# Changing a nanobody against bacterial nitrogen regulatory protein P-II

The target was nitrogen regulatory protein P-II, a signalling protein that helps bacteria control nitrogen metabolism. The binder was a nanobody, the variable domain of a heavy-chain antibody.

Target sequence: MKKIEAIIKPFKLDDVKDALQDIGIQGLTIFEAKGFGRQKGHTELYQGAEYVVDFLPKIKIEIIVEDQQVEAVVEAIQHAAYTGKIGDGKIFILPIDDIIRIRTKERGNNAL

Starting nanobody: EVQLVESGGGLVQAGGSLRLSCVASGITIEYRAMAWYRQPPGNERDWVATIYRESTSYADSVKGRFTVSRDNAKNTLYLQMNSLEPEDTATYYCWDQKYNIWGQGTLVTVSS

Residues are numbered sequentially along each chain, not by an antibody scheme. The site on P-II comprised two helical stretches, Gln21 to Ile23 and Gln68 to His79, together with the loop residues Gly24 and Ile25. It combined nonpolar surface (Ile23, Ala72 and Ala76) with acidic side chains (Asp22, Glu71 and Glu75).

In the starting nanobody, Tyr52 of the second binding loop, CDR2, covered that nonpolar surface, while Arg53, Ser55 and Ser57 lay along the longer stretch. Ala33 of CDR1 and Gln97 and Lys98 of CDR3 met the shorter one, and the framework residues Tyr37 and Trp47 engaged target Gln68. However plausible, all structures and binding effects described here were computed, not measured.

## Ala33 to Gly, Tyr52 to Phe and Arg53 to Lys

The first candidate changed Ala33 to Gly, Tyr52 to Phe and Arg53 to Lys, and it ranked worse than the start. Ala33 had touched target Ile23, Tyr52 had spanned target Ile23, Ala72, Glu75 and Ala76, and Arg53 had rested against target Glu75 and His79. The changes removed a methyl, a hydroxyl and a guanidinium group, respectively. The complex could not be modelled reliably, and no single loss could be blamed.

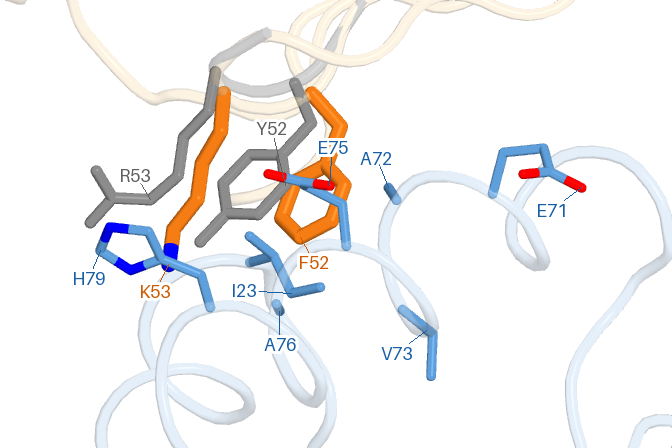
Tyr52 to Phe and Arg53 to Lys are overlaid on the earlier pose, with old side chains gray, new ones orange and target residues, including Ile23, Glu75 and His79, blue. Here and below, any dashes link polar atoms that lie close in one sampled model; the text goes by what most predictions agree on, which may be fewer bonds.

## Tyr52 to Val and Arg53 to Lys

Changing Tyr52 to Val and Arg53 to Lys was predicted to be deleterious, and left the binding geometry uncertain. Valine is nonpolar but probably too short to cover the target from Ile23 to Ala76 as the ring had. Both candidates so far contained Lys53, however, so the lysine could also have been responsible.

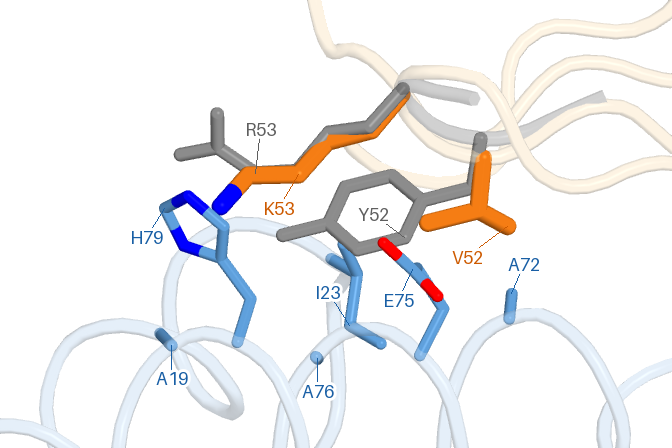
Tyr52 to Val and Arg53 to Lys are overlaid on the earlier pose beside target Ile23, Ala72, Glu75 and His79.

## Ser55 to Ala

With Ser55 changed to Ala, the nanobody ranked better. Both side chains lay against target Glu75, and elsewhere the binder's Lys98 gained contact with target Gly24. The serine had shown no hydrogen bond to the target, so removing its hydroxyl may have lowered the cost of shedding water. This candidate became the running best.

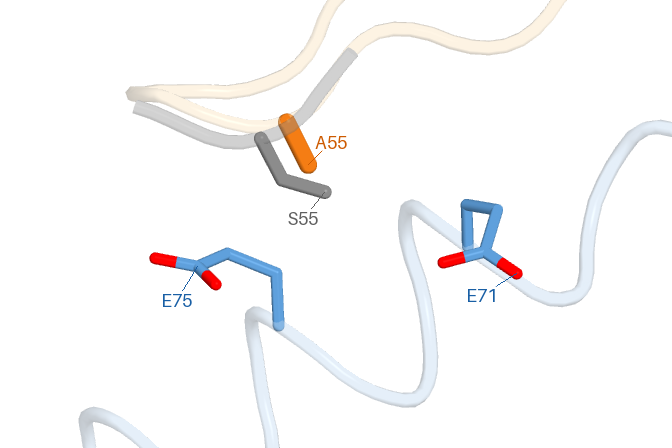
Ser55 to Ala is shown with target Glu71 and Glu75.

## Ser57 to Asn

The single change of Ser57 to Asn was predicted to be strongly deleterious. Serine had sat against target Glu71, whereas the asparagine variant could not be placed with confidence. The larger amide may have fitted poorly against the helix.

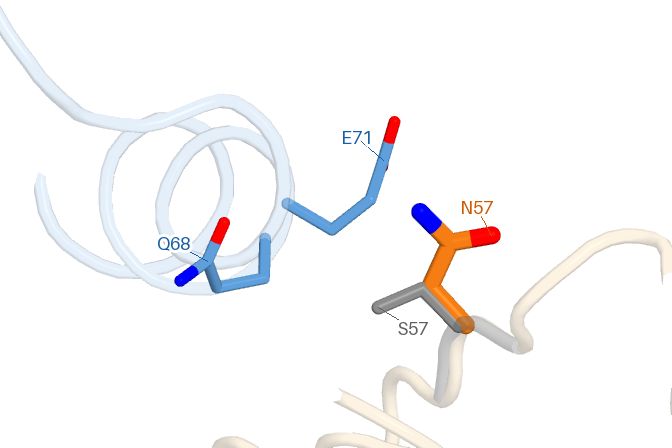
Ser57 to Asn is overlaid on the earlier pose near target Gln68 and Glu71.

## Ala33 to Met, Arg53 to Tyr and Gln97 to Leu

A candidate combining Ala33 to Met, Arg53 to Tyr and Gln97 to Leu ranked far worse. It added bulk where alanine had met target Ile23, removed a positive charge beside target Glu75, and lost the amide that had hydrogen-bonded to the Ile23 backbone. Any of these could have mattered, and no dependable structure emerged to distinguish them.

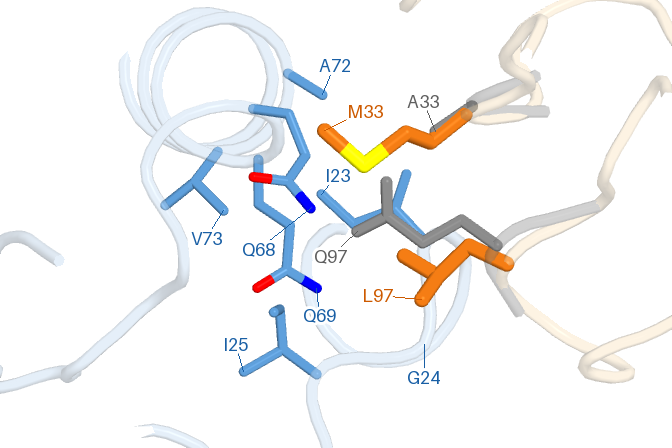
Ala33 to Met and Gln97 to Leu are overlaid on the earlier pose near target Ile23, Gln69 and Ala72.

## Tyr52 to Asn

Changing Tyr52 to Asn alone gave a nanobody predicted to bind far worse, with no well-defined placement. A short polar side chain is a poor substitute for a ring lying across target Ile23, Ala72 and Ala76. Because the change was isolated, it gave direct evidence that the design depended on this tyrosine.

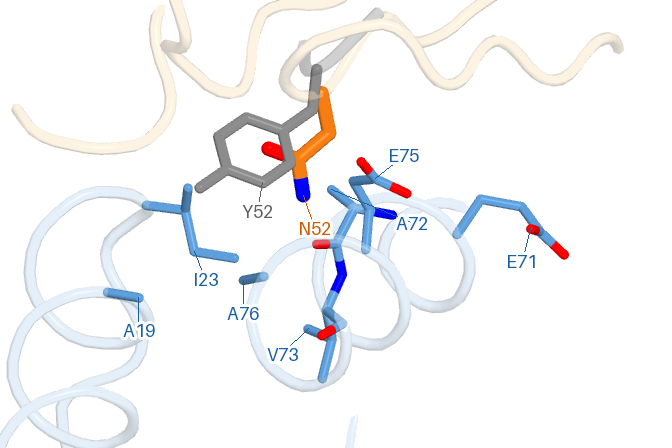
Tyr52 to Asn is overlaid on the earlier pose among target Ile23, Ala72, Glu75 and Ala76.

## Arg53 to Ile

Arg53 to Ile, also made alone, ranked far worse. Arginine had reached target Glu75 and His79, but the isoleucine's contacts could not be established. Being branched, shorter and uncharged, it presumably lacked both the reach and the attraction to an acidic surface.

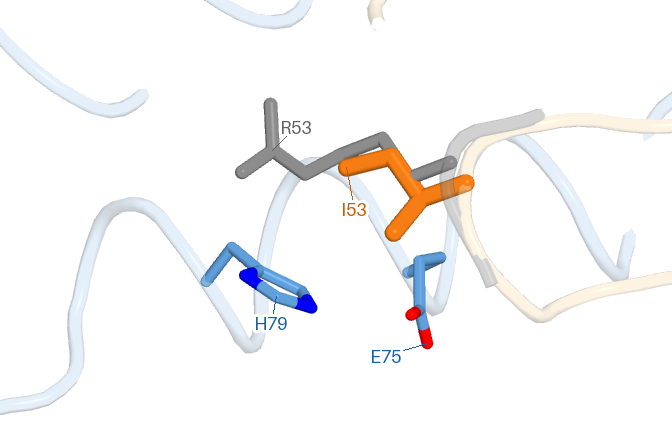
Arg53 to Ile is shown with target Glu75 and His79.

## Glu54 to Lys and Gln97 to Met

Together, Glu54 to Lys and Gln97 to Met were predicted to be strongly beneficial. Position 54 only grazed target Glu75 before and after, but the binder's Arg53 now formed a salt bridge with that glutamate, perhaps helped by the removal of a competing negative charge. Position 97 exchanged its hydrogen bond to the target Ile23 backbone for packing against target Gln69, a role suited to flexible methionine. The credit could not be divided, and both changes joined Ala55 in the running best.

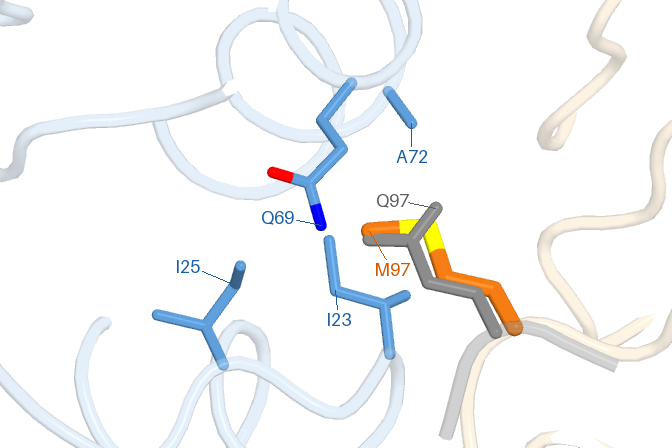
Gln97 to Met is shown with target Ile23, Ile25, Gln69 and Ala72.

## Ile29 to Val, Tyr99 to Asn and Asn100 to Lys

The candidate carrying Ile29 to Val, Tyr99 to Asn and Asn100 to Lys ranked better. None of the old residues had made lasting contact, and among the new ones only Lys100 brushed the target, at Gly24. Extra positive charge may have suited the acidic site, but the contacts did not explain the gain. All three changes were carried forward.

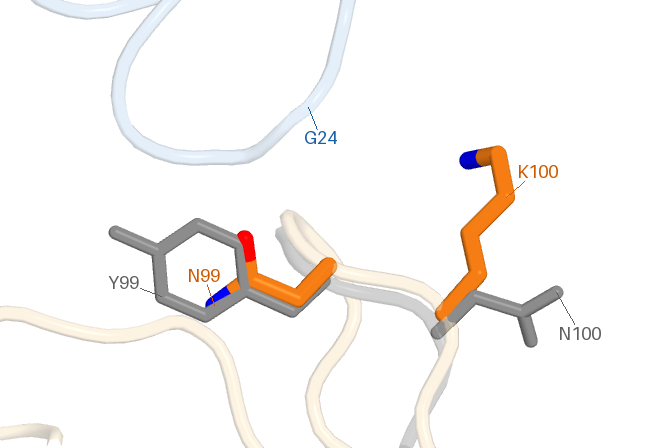
Asn100 to Lys and Tyr99 to Asn are shown with target Gly24.

## Thr50 to Leu, Tyr52 to Trp and Lys100 to Leu

Predicted binding worsened when Thr50 was changed to Leu, Tyr52 to Trp and Lys100 to Leu. In the running best, Thr50 hydrogen-bonded to the backbone of target Gln68; leucine instead leaned on target Ala72 and Glu75. Tryptophan left Ala72, reached target Ala19 and His79, and hydrogen-bonded to target Asp22, while Leu100 met target Gln69.

The nanobody also shifted. Its Trp47 moved from target Gln68 to Glu71, and its Arg53 lost both packing and salt bridge with Glu75. The new contacts apparently did not repay those displaced.

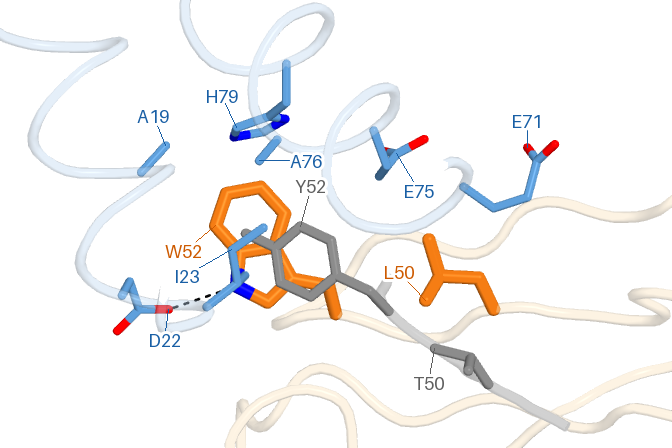
Tyr52 to Trp and Thr50 to Leu are shown with target residues including Ala19, Asp22, Ile23 and Glu75.

## Lys54 to Glu, Ala55 to Lys and Lys100 to Asn

Reverting Lys54 to Glu and Lys100 to Asn while changing Ala55 to Lys ranked far worse. The reverted residues lost their light contacts, and Lys55 lay against target Glu75 without forming a salt bridge. The binder's Arg53 disengaged from that glutamate, and its Thr50 lost the backbone hydrogen bond. These losses probably outweighed new packing by Tyr37 on target Gln68 and by Met97 on target Ala72.

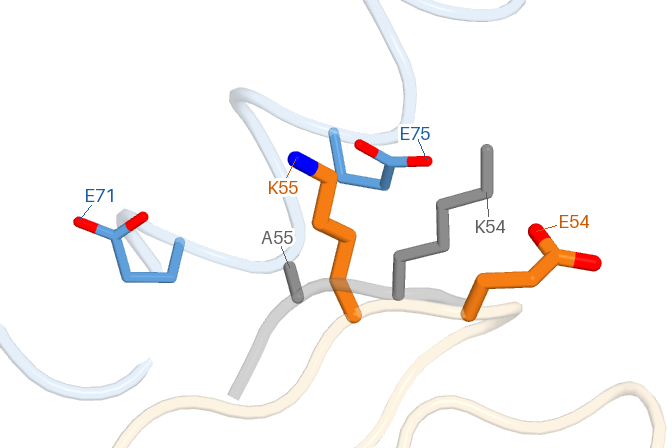
Ala55 to Lys and Lys54 to Glu are shown with target Glu71 and Glu75.

## Thr50 to Tyr and Ser57 to Tyr

The pair Thr50 to Tyr and Ser57 to Tyr was predicted to be strongly deleterious. The small original residues had sat close to the helix, at target Gln68 and Glu71. Two aromatic rings may have crowded this approach, although the modelled complex was too uncertain to confirm it.

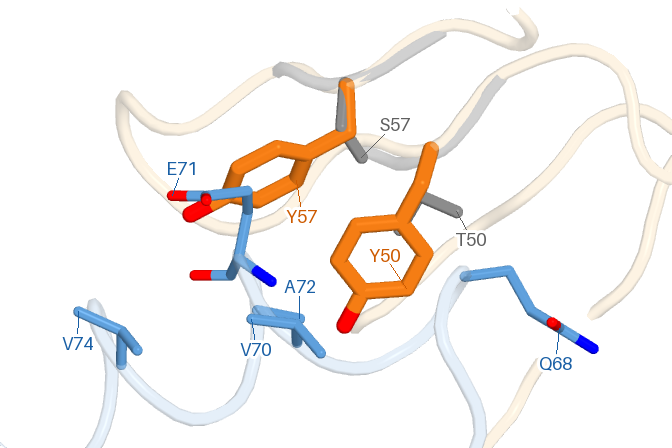
Ser57 to Tyr and Thr50 to Tyr are overlaid on the earlier pose near target Gln68, Glu71 and Ala72.

## Arg53 to Lys, Lys54 to Phe and Lys98 to Arg

With Arg53 changed to Lys, Lys54 to Phe and Lys98 to Arg, the candidate ranked far worse. Lys53 still touched target Glu75 and His79, but lacked arginine's salt bridge to the former and hydrogen bond to the latter. Arg98 likewise stayed against target Asp22, Ile23 and Gly24 without the salt bridge to Asp22. Phe54 remained at the fringe of Glu75, now uncharged. The lost bonds suggested that side-chain geometry mattered as well as charge.

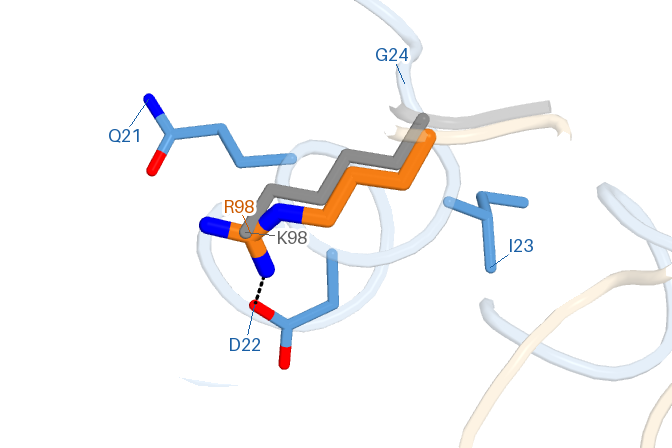
Lys98 to Arg is shown with target Gln21, Asp22, Ile23 and Gly24.

## Thr50 to Ser, Arg53 to Glu and Ser57 to Gly

Changing Thr50 to Ser, Arg53 to Glu and Ser57 to Gly produced a design predicted to bind far worse. No trustworthy arrangement was found, but repulsion was a likely contributor, since an acid replaced the salt-bridge partner of target Glu75. Trimming the other two residues may also have loosened contact with target Gln68 and Glu71.

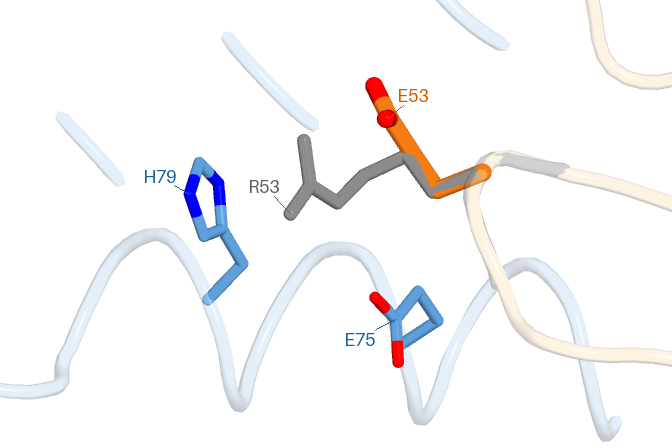
Arg53 to Glu is shown with target Glu75 and His79.

## Lys54 to Asp, Ala55 to Lys and Ser57 to Phe

The combination of Lys54 to Asp, Ala55 to Lys and Ser57 to Phe ranked worse. Asp54 brought negative charge close to target Glu75, while Lys55 and Phe57 retained contact with target Glu75 and Glu71, respectively. The binder's Tyr37 and Met97 gained packing, but Arg53 lost its hold on Glu75 and Thr50 its hydrogen bond. The earlier candidate with an acid at 54 and lysine at 55 had rearranged in the same way, which pointed to that pairing.

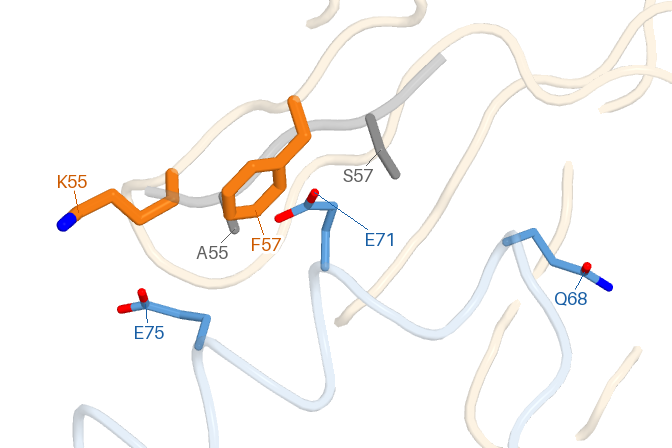
Ser57 to Phe and Ala55 to Lys are shown with target Gln68, Glu71 and Glu75.

## Thr28 to Ile, Thr56 to Ile and Asn99 to Tyr

Changing Thr28 to Ile, Thr56 to Ile and Asn99 to Tyr was predicted to be neutral, and the running best was retained. Positions 28 and 99 had no persistent contact in either form, and position 56 lost only a glancing one with target Glu71. Their peripheral location probably explained the tolerance.

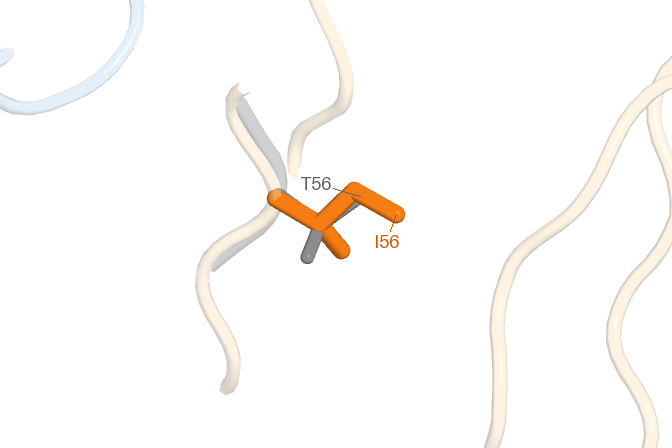
Thr56 to Ile is shown with no target residue near enough to draw.

## The final design and what the predictions favored

The best design overall carried Ile29 to Val, Glu54 to Lys, Ser55 to Ala, Gln97 to Met, Tyr99 to Asn and Asn100 to Lys. It ranked far better than the start, although its interface was predicted with only moderate confidence.

Final nanobody: EVQLVESGGGLVQAGGSLRLSCVASGITVEYRAMAWYRQPPGNERDWVATIYRKATSYADSVKGRFTVSRDNAKNTLYLQMNSLEPEDTATYYCWDMKNKIWGQGTLVTVSS

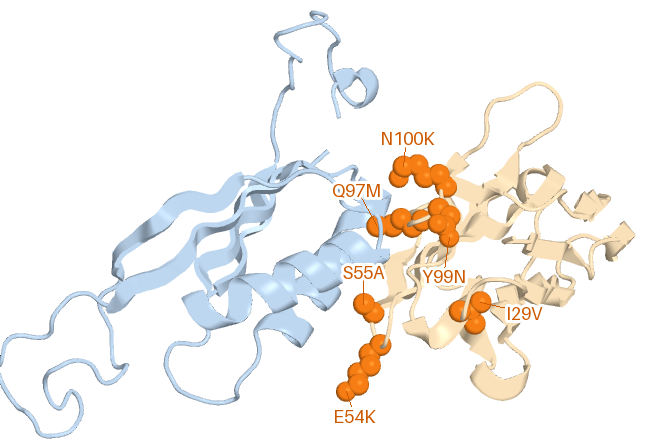
The final complex is shown with the target pale blue, the nanobody pale orange and side chains that differ from the start as orange spheres.

The predictions favored tyrosine at binder position 52, covering target Ile23, Ala72 and Ala76, and arginine at 53, bonded to target Glu75 and His79. Single changes supported both, as well as small residues nearby: alanine over serine at 55, and serine over asparagine at 57.

Evidence from combined changes was less direct. It favored lysine at 54 near target Glu75, methionine at 97 against target Ile23 and Gln69, lysine at 98 paired with target Asp22, and threonine at 50 bonded to the target Gln68 backbone. The binder's Ala33 stayed against target Ile23, and its Tyr37 and Trp47 held target Gln68 but were never varied.

The predictions disfavored designs with acids at 53 or 54, bulky residues at 50, 55 or 57, or a replacement for the tyrosine at 52. Even exchanges between lysine and arginine at 53 and 98 appeared only in candidates that ranked worse. The favored binder set an aromatic ring on the target's nonpolar patch, with precisely placed positive charges meeting the acids around it.